Mutating a minibinder against a Serinicoccus enzyme

The target is a mycothiol-dependent enzyme of the maleylpyruvate isomerase family, from Serinicoccus.

Target sequence, which may be one domain of the enzyme: MPRPDDEIRAMTTEQRRDTAALLESLSPEQWGQPSGCEGWTIHQLVAHLTLPYTSRLTRVVREVLRARGSFDRAADRMARADARTHTPQELVVILRRNLDHPWSPPGGGPAGALSHDVIHSYDLTDPLGVPPVVTAARATTVLEAFRRPHLKGFGVDLSTTRFEATDADLAVGAEAAVAQQVVTAPLLDLVPLTTGRRLGTDGAGPATVGG

Starting minibinder sequence: SVEEQWKQLLDLVLEAKKKHPGKTLEEILFMFEPQIIILFLKSSDYDEFSGKMKEVFEEFDKN

Every structure and binding outcome here is a computed prediction, not a laboratory measurement.

Trial 1. Versus the starting design, L25Q is predicted to bind better. The leucine, in the binder's second helix, has no steady contact with the target, while the glutamine forms a hydrogen bond to target R68. Its amide suits an arginine's hydrogen bond donors, which probably explains the gain. New packing also appears between binder E26, E33 and F57 and target R66, R62 and G69, respectively. This variant becomes the current lead.

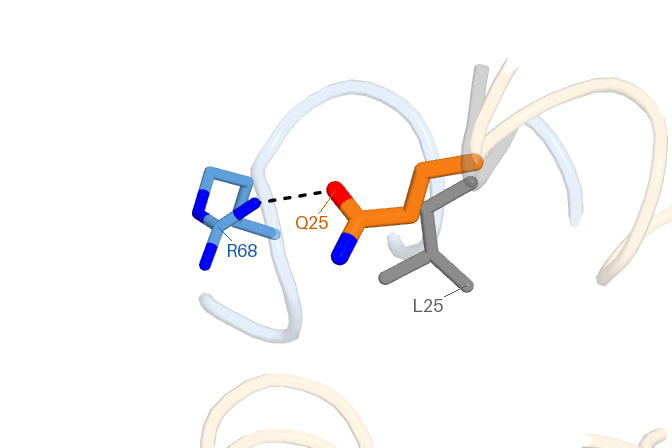
L25Q beside target R68, with the old side chain in gray, the new one in orange and the target residue in blue. Throughout, dashed lines are the polar contacts of just the one model drawn; only those that persist from model to model count as bonds in the text.

Trial 2. Judged against the current lead, the L29Q/F57L variant's predicted hold on the target is looser. Binder position 29, in helix 2, still meets target L65, but now offers a polar side chain to a greasy one. At position 57, in helix 3, the phenylalanine touches target L65, R68 and G69, whereas leucine reaches only R68. Binder E26 also loses its packing against target R66. Either mutation could be responsible, and neither is kept.

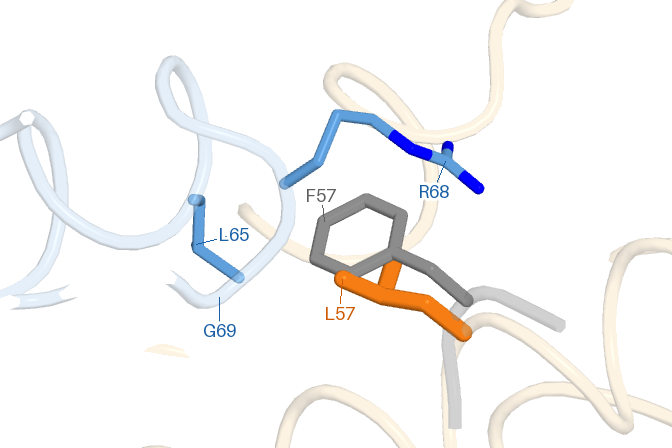
F57L with target L65, R68 and G69.

Trial 3. M53Q, in the binder's third helix, strongly disfavors binding in the prediction. The methionine rests against target L65. With glutamine, the binder cannot be placed reliably on the target, so there are no new contacts to read. A plausible cause is the cost of burying a polar amide against a leucine. The methionine stays.

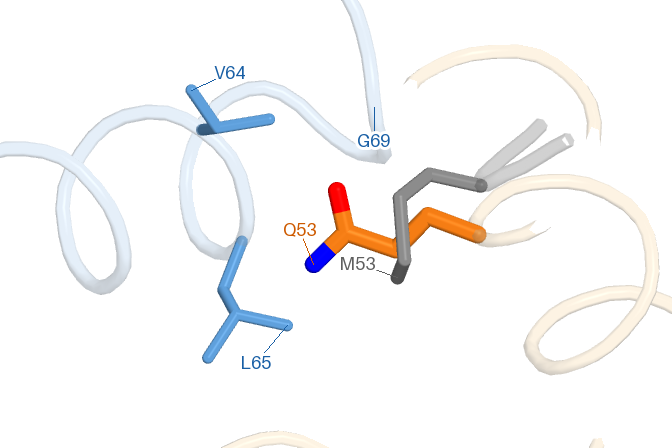
M53Q with target V64, L65 and G69.

Trial 4. When F57K is introduced into the current lead, predicted binding is greatly weakened. The aromatic ring that lies against target L65, R68 and G69 is gone, and the modelled complex is too uncertain to show where the lysine goes. Its positive charge may be unwelcome next to target R68, which is also positive. The mutation is dropped.

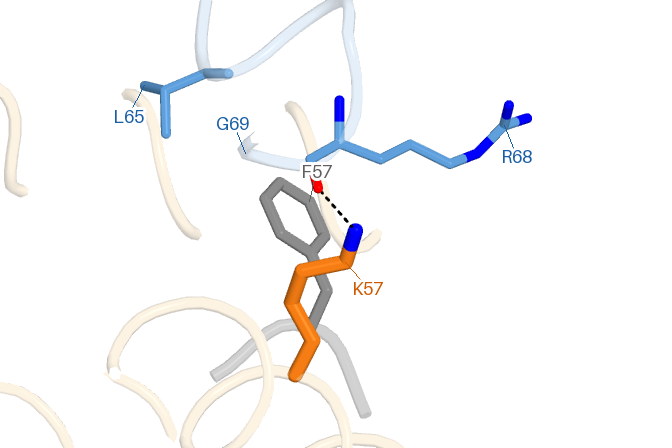
F57K with target L65, R68 and G69.

Trial 5. Compared with the current lead, F30L/F49L is expected to bind worse. In helix 2, leucine at position 30 keeps the phenylalanine's contacts with target R62 and L65 but loses R66. In helix 3, position 49 leaves target V64 for F71 and P106. Its neighbors adjust: binder F40 picks up target V64 and F71 while releasing P106, and binder Y46 loses target P105 and P106. This reshuffling may be the cost, though the trial cannot separate the two mutations. Both are discarded.

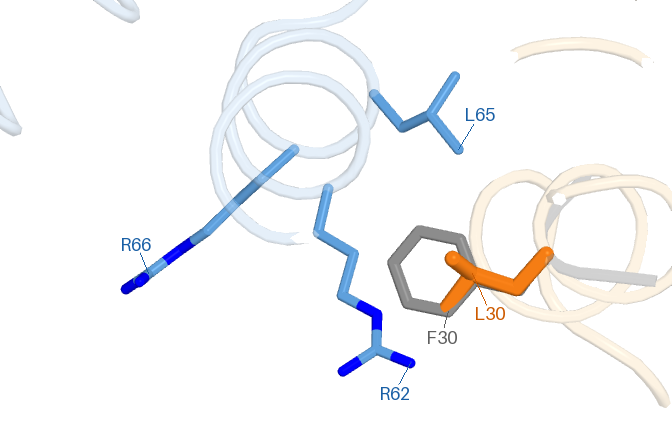
F30L with target R62, L65 and R66.

Trial 6. The E26L variant's modelled hold on the target is firmer than the current lead's. The glutamate, in helix 2, lies against target R66 and forms a salt bridge with it. Leucine gives up the charge pair, but still touches R66 and adds target L65. Exposed salt bridges are often worth little because water competes for both partners, so covering more nonpolar surface may be the better trade. The current lead now carries L25Q/E26L.

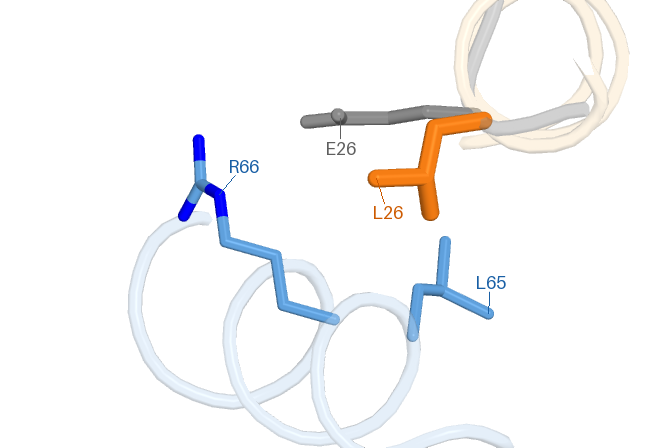
E26L with target L65 and R66.

Trial 7. F40R, in helix 2, is predicted to disfavor binding. The phenylalanine sits on a nonpolar patch made of target L57, V60, V61 and P106, and arginine keeps only V61 and P106. Among other shifts, a backbone hydrogen bond between binder S43 and target G107 disappears. The patch offers nothing to balance a charge, which likely makes arginine a poor fit. The current lead is unchanged.

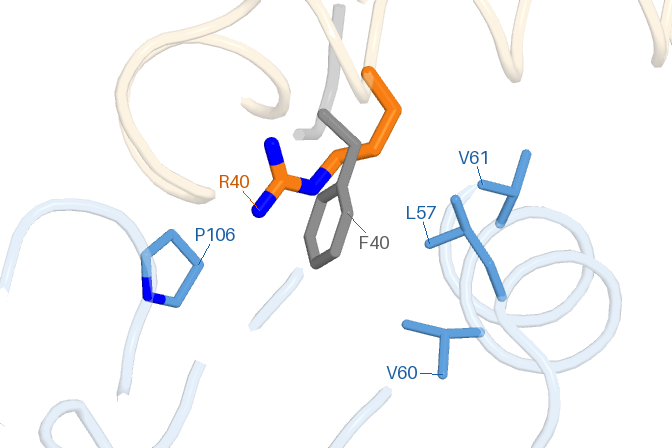
F40R with target L57, V60, V61 and P106.

Trial 8. When L29F goes into the current lead, computed binding is left essentially unchanged. The ring contacts target L65 just as the leucine does, while binder M53 loses its contact with that residue. The extra bulk seems to redistribute the packing without adding to it, and the mutation is not carried forward.

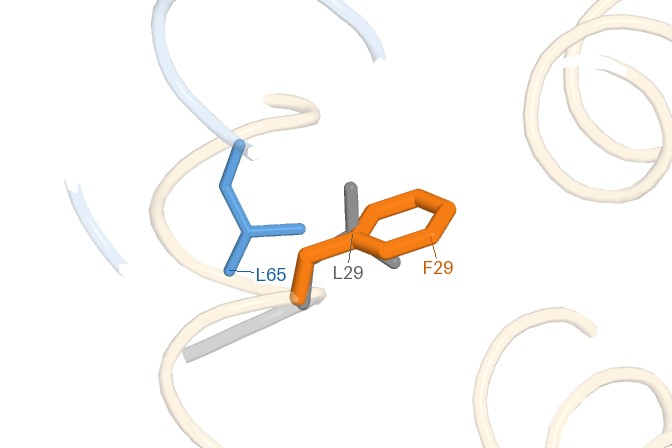
L29F with target L65.

Trial 9. Versus the current lead, F57V is predicted to bind about equally well. Here the phenylalanine touches target L65 and R68, and valine keeps only R68. The ring therefore appears dispensable in this design, perhaps because binder L26 now helps cover target L65. A small nonpolar side chain is tolerated where lysine, in an earlier design, is not. With no gain, the current lead keeps F57.

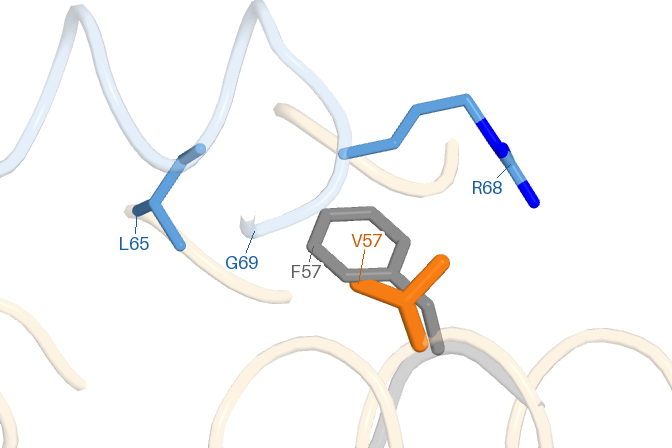
F57V with target L65, R68 and G69.

Trial 10. Judged against the current lead, L29M/F57S has a looser predicted hold. Methionine preserves position 29's contact with target L65, while serine at 57 keeps target R68 and loses L65. Valine loses that same contact without harm, so the explanation more likely lies in two hydrogen bonds that vanish: binder Q25 to target R68, and binder S43 to target G107. Neither mutation can be singled out, and the pair is set aside.

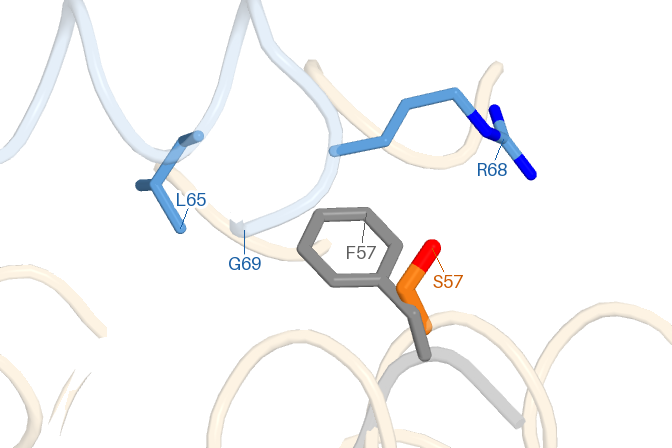
F57S with target L65, R68 and G69.

Trial 11. F30L on its own has a roughly neutral influence on predicted binding. Leucine meets target R62 and L65 as the phenylalanine does, and the only loss is between binder F40 and target V61. This points to F49L as the likelier source of the setback in trial 5, although the current lead has gained E26L since then. F30L is not adopted.

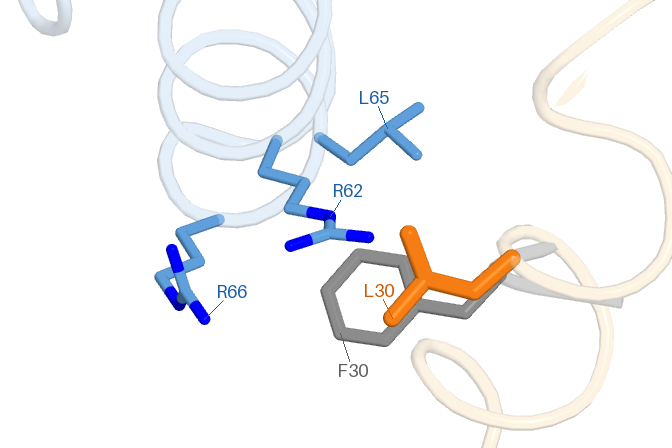
F30L with target R62, L65 and R66.

Trial 12. When Y46P is introduced into the current lead, modelled binding is weakened. The tyrosine, at the start of helix 3, lies against target F71, P105 and P106, and proline keeps F71 and P106. Binder F40 gains a contact with target F71, but binder D47 ends up near target D72, bringing two negative charges together. That repulsion and the loss of a broad aromatic face may both contribute. The tyrosine stays.

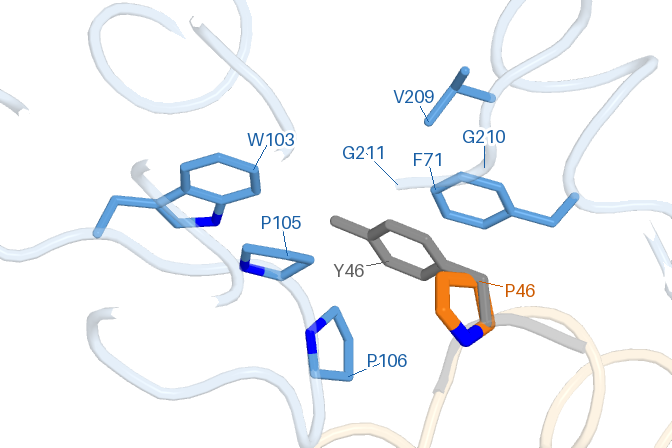
Y46P with nearby target residues, including F71, W103, P105 and P106.

Trial 13. Against the current lead, F40L/M53I is predicted to bind better. Isoleucine at position 53 holds on to target L65 and adds G69. Leucine at 40 only grazes target L57, V60, V61 and P106, where the phenylalanine packs properly, and binder K54 loses target S70. The contacts do not readily explain the gain, and neither mutation can take the credit alone. Both do keep their positions nonpolar, unlike F40R and M53Q. The pair joins the current lead.

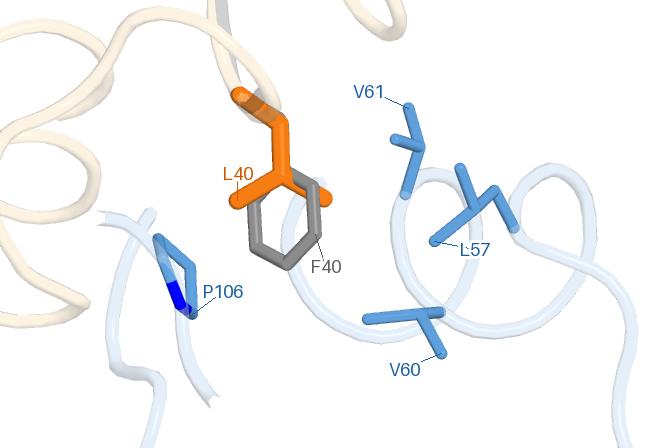
F40L with target L57, V60, V61 and P106.

Trial 14. The D45V/Y46T variant's computed hold is far looser than the current lead's. Binder position 45, in the loop before helix 3, only brushes target P106 with either side chain. Threonine at 46 retains the tyrosine's partners, target F71 and P106. Binder F49 also comes to touch target F71, but binder S50 loses its hydrogen bond to that residue's backbone. The lost bond and the smaller side chain at 46 may matter, though the two mutations cannot be told apart. Neither is kept.

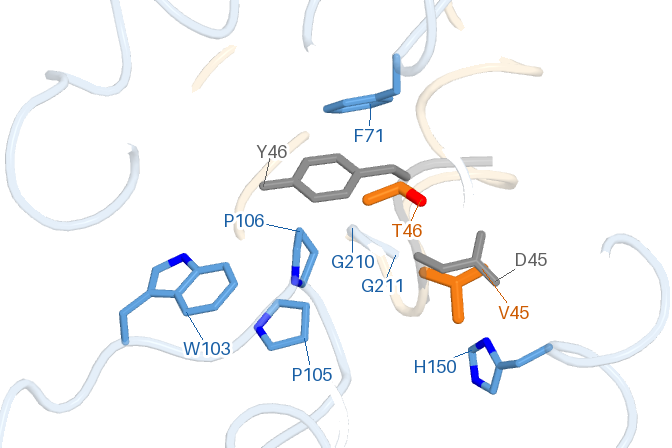
D45V/Y46T with nearby target residues, including F71, W103, P105 and P106.

Trial 15. S43N, in the same binder loop, is predicted to strongly disfavor binding. The serine's backbone forms a hydrogen bond with the backbone of target G107. Asparagine merely skims target P106, and the bond passes to binder S44. Binder F49 moves from target V64 to F71, and binder S50 again loses its bond to target F71. The side chain may help set the loop's shape, so that replacing it disturbs helix 3 as well. The mutation is dropped.

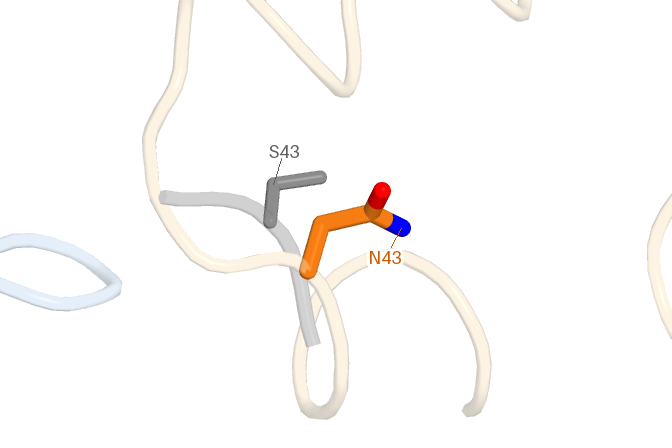
S43N, with no target residue close enough to be drawn.

The best design overall comes from trial 13. It carries L25Q/E26L/F40L/M53I and is predicted to bind far better than the starting minibinder.

Final sequence: SVEEQWKQLLDLVLEAKKKHPGKTQLEILFMFEPQIIILLLKSSDYDEFSGKIKEVFEEFDKN

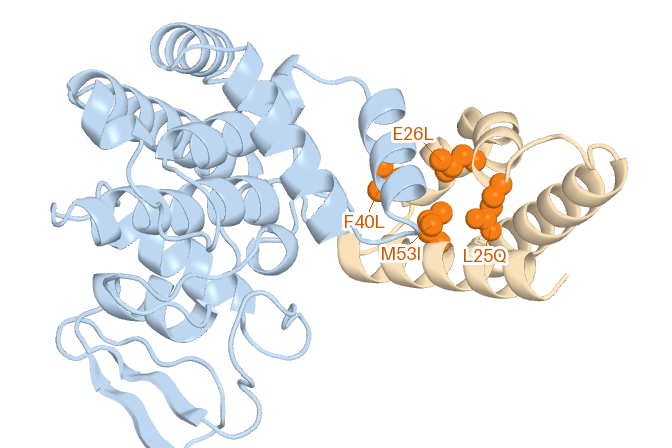
The final complex, with the target in pale blue, the binder in pale orange and the side chains that differ from the start as orange spheres.

The predictions favor a binder that covers the target's helical L57, V61, V64 and L65 with nonpolar side chains. Binder L26, L29, F30, I36, I53 and F57 gather around target L65, while binder I37, L41 and F49 cover the rest. Size is somewhat flexible: phenylalanine at 29, leucine at 30 and valine at 57 are each tolerated, and leucine at 40 does well alongside isoleucine at 53.

Around that patch, they favor polar partners for two target arginines: binder Q25 and D61 for R68, and binder E33 for R62. Beside target R66, however, a leucine at 26 does better than a salt bridge. At the other end of the interface, they favor keeping binder S43 bonded to the backbone of target G107, binder S50 bonded to the backbone of target G69 and F71, and the aromatic binder Y46 against target F71 and P106. They argue against a positive charge at binder position 40 or 57, a polar amide at 53, proline at 46, and changes around the loop that unseat those backbone hydrogen bonds.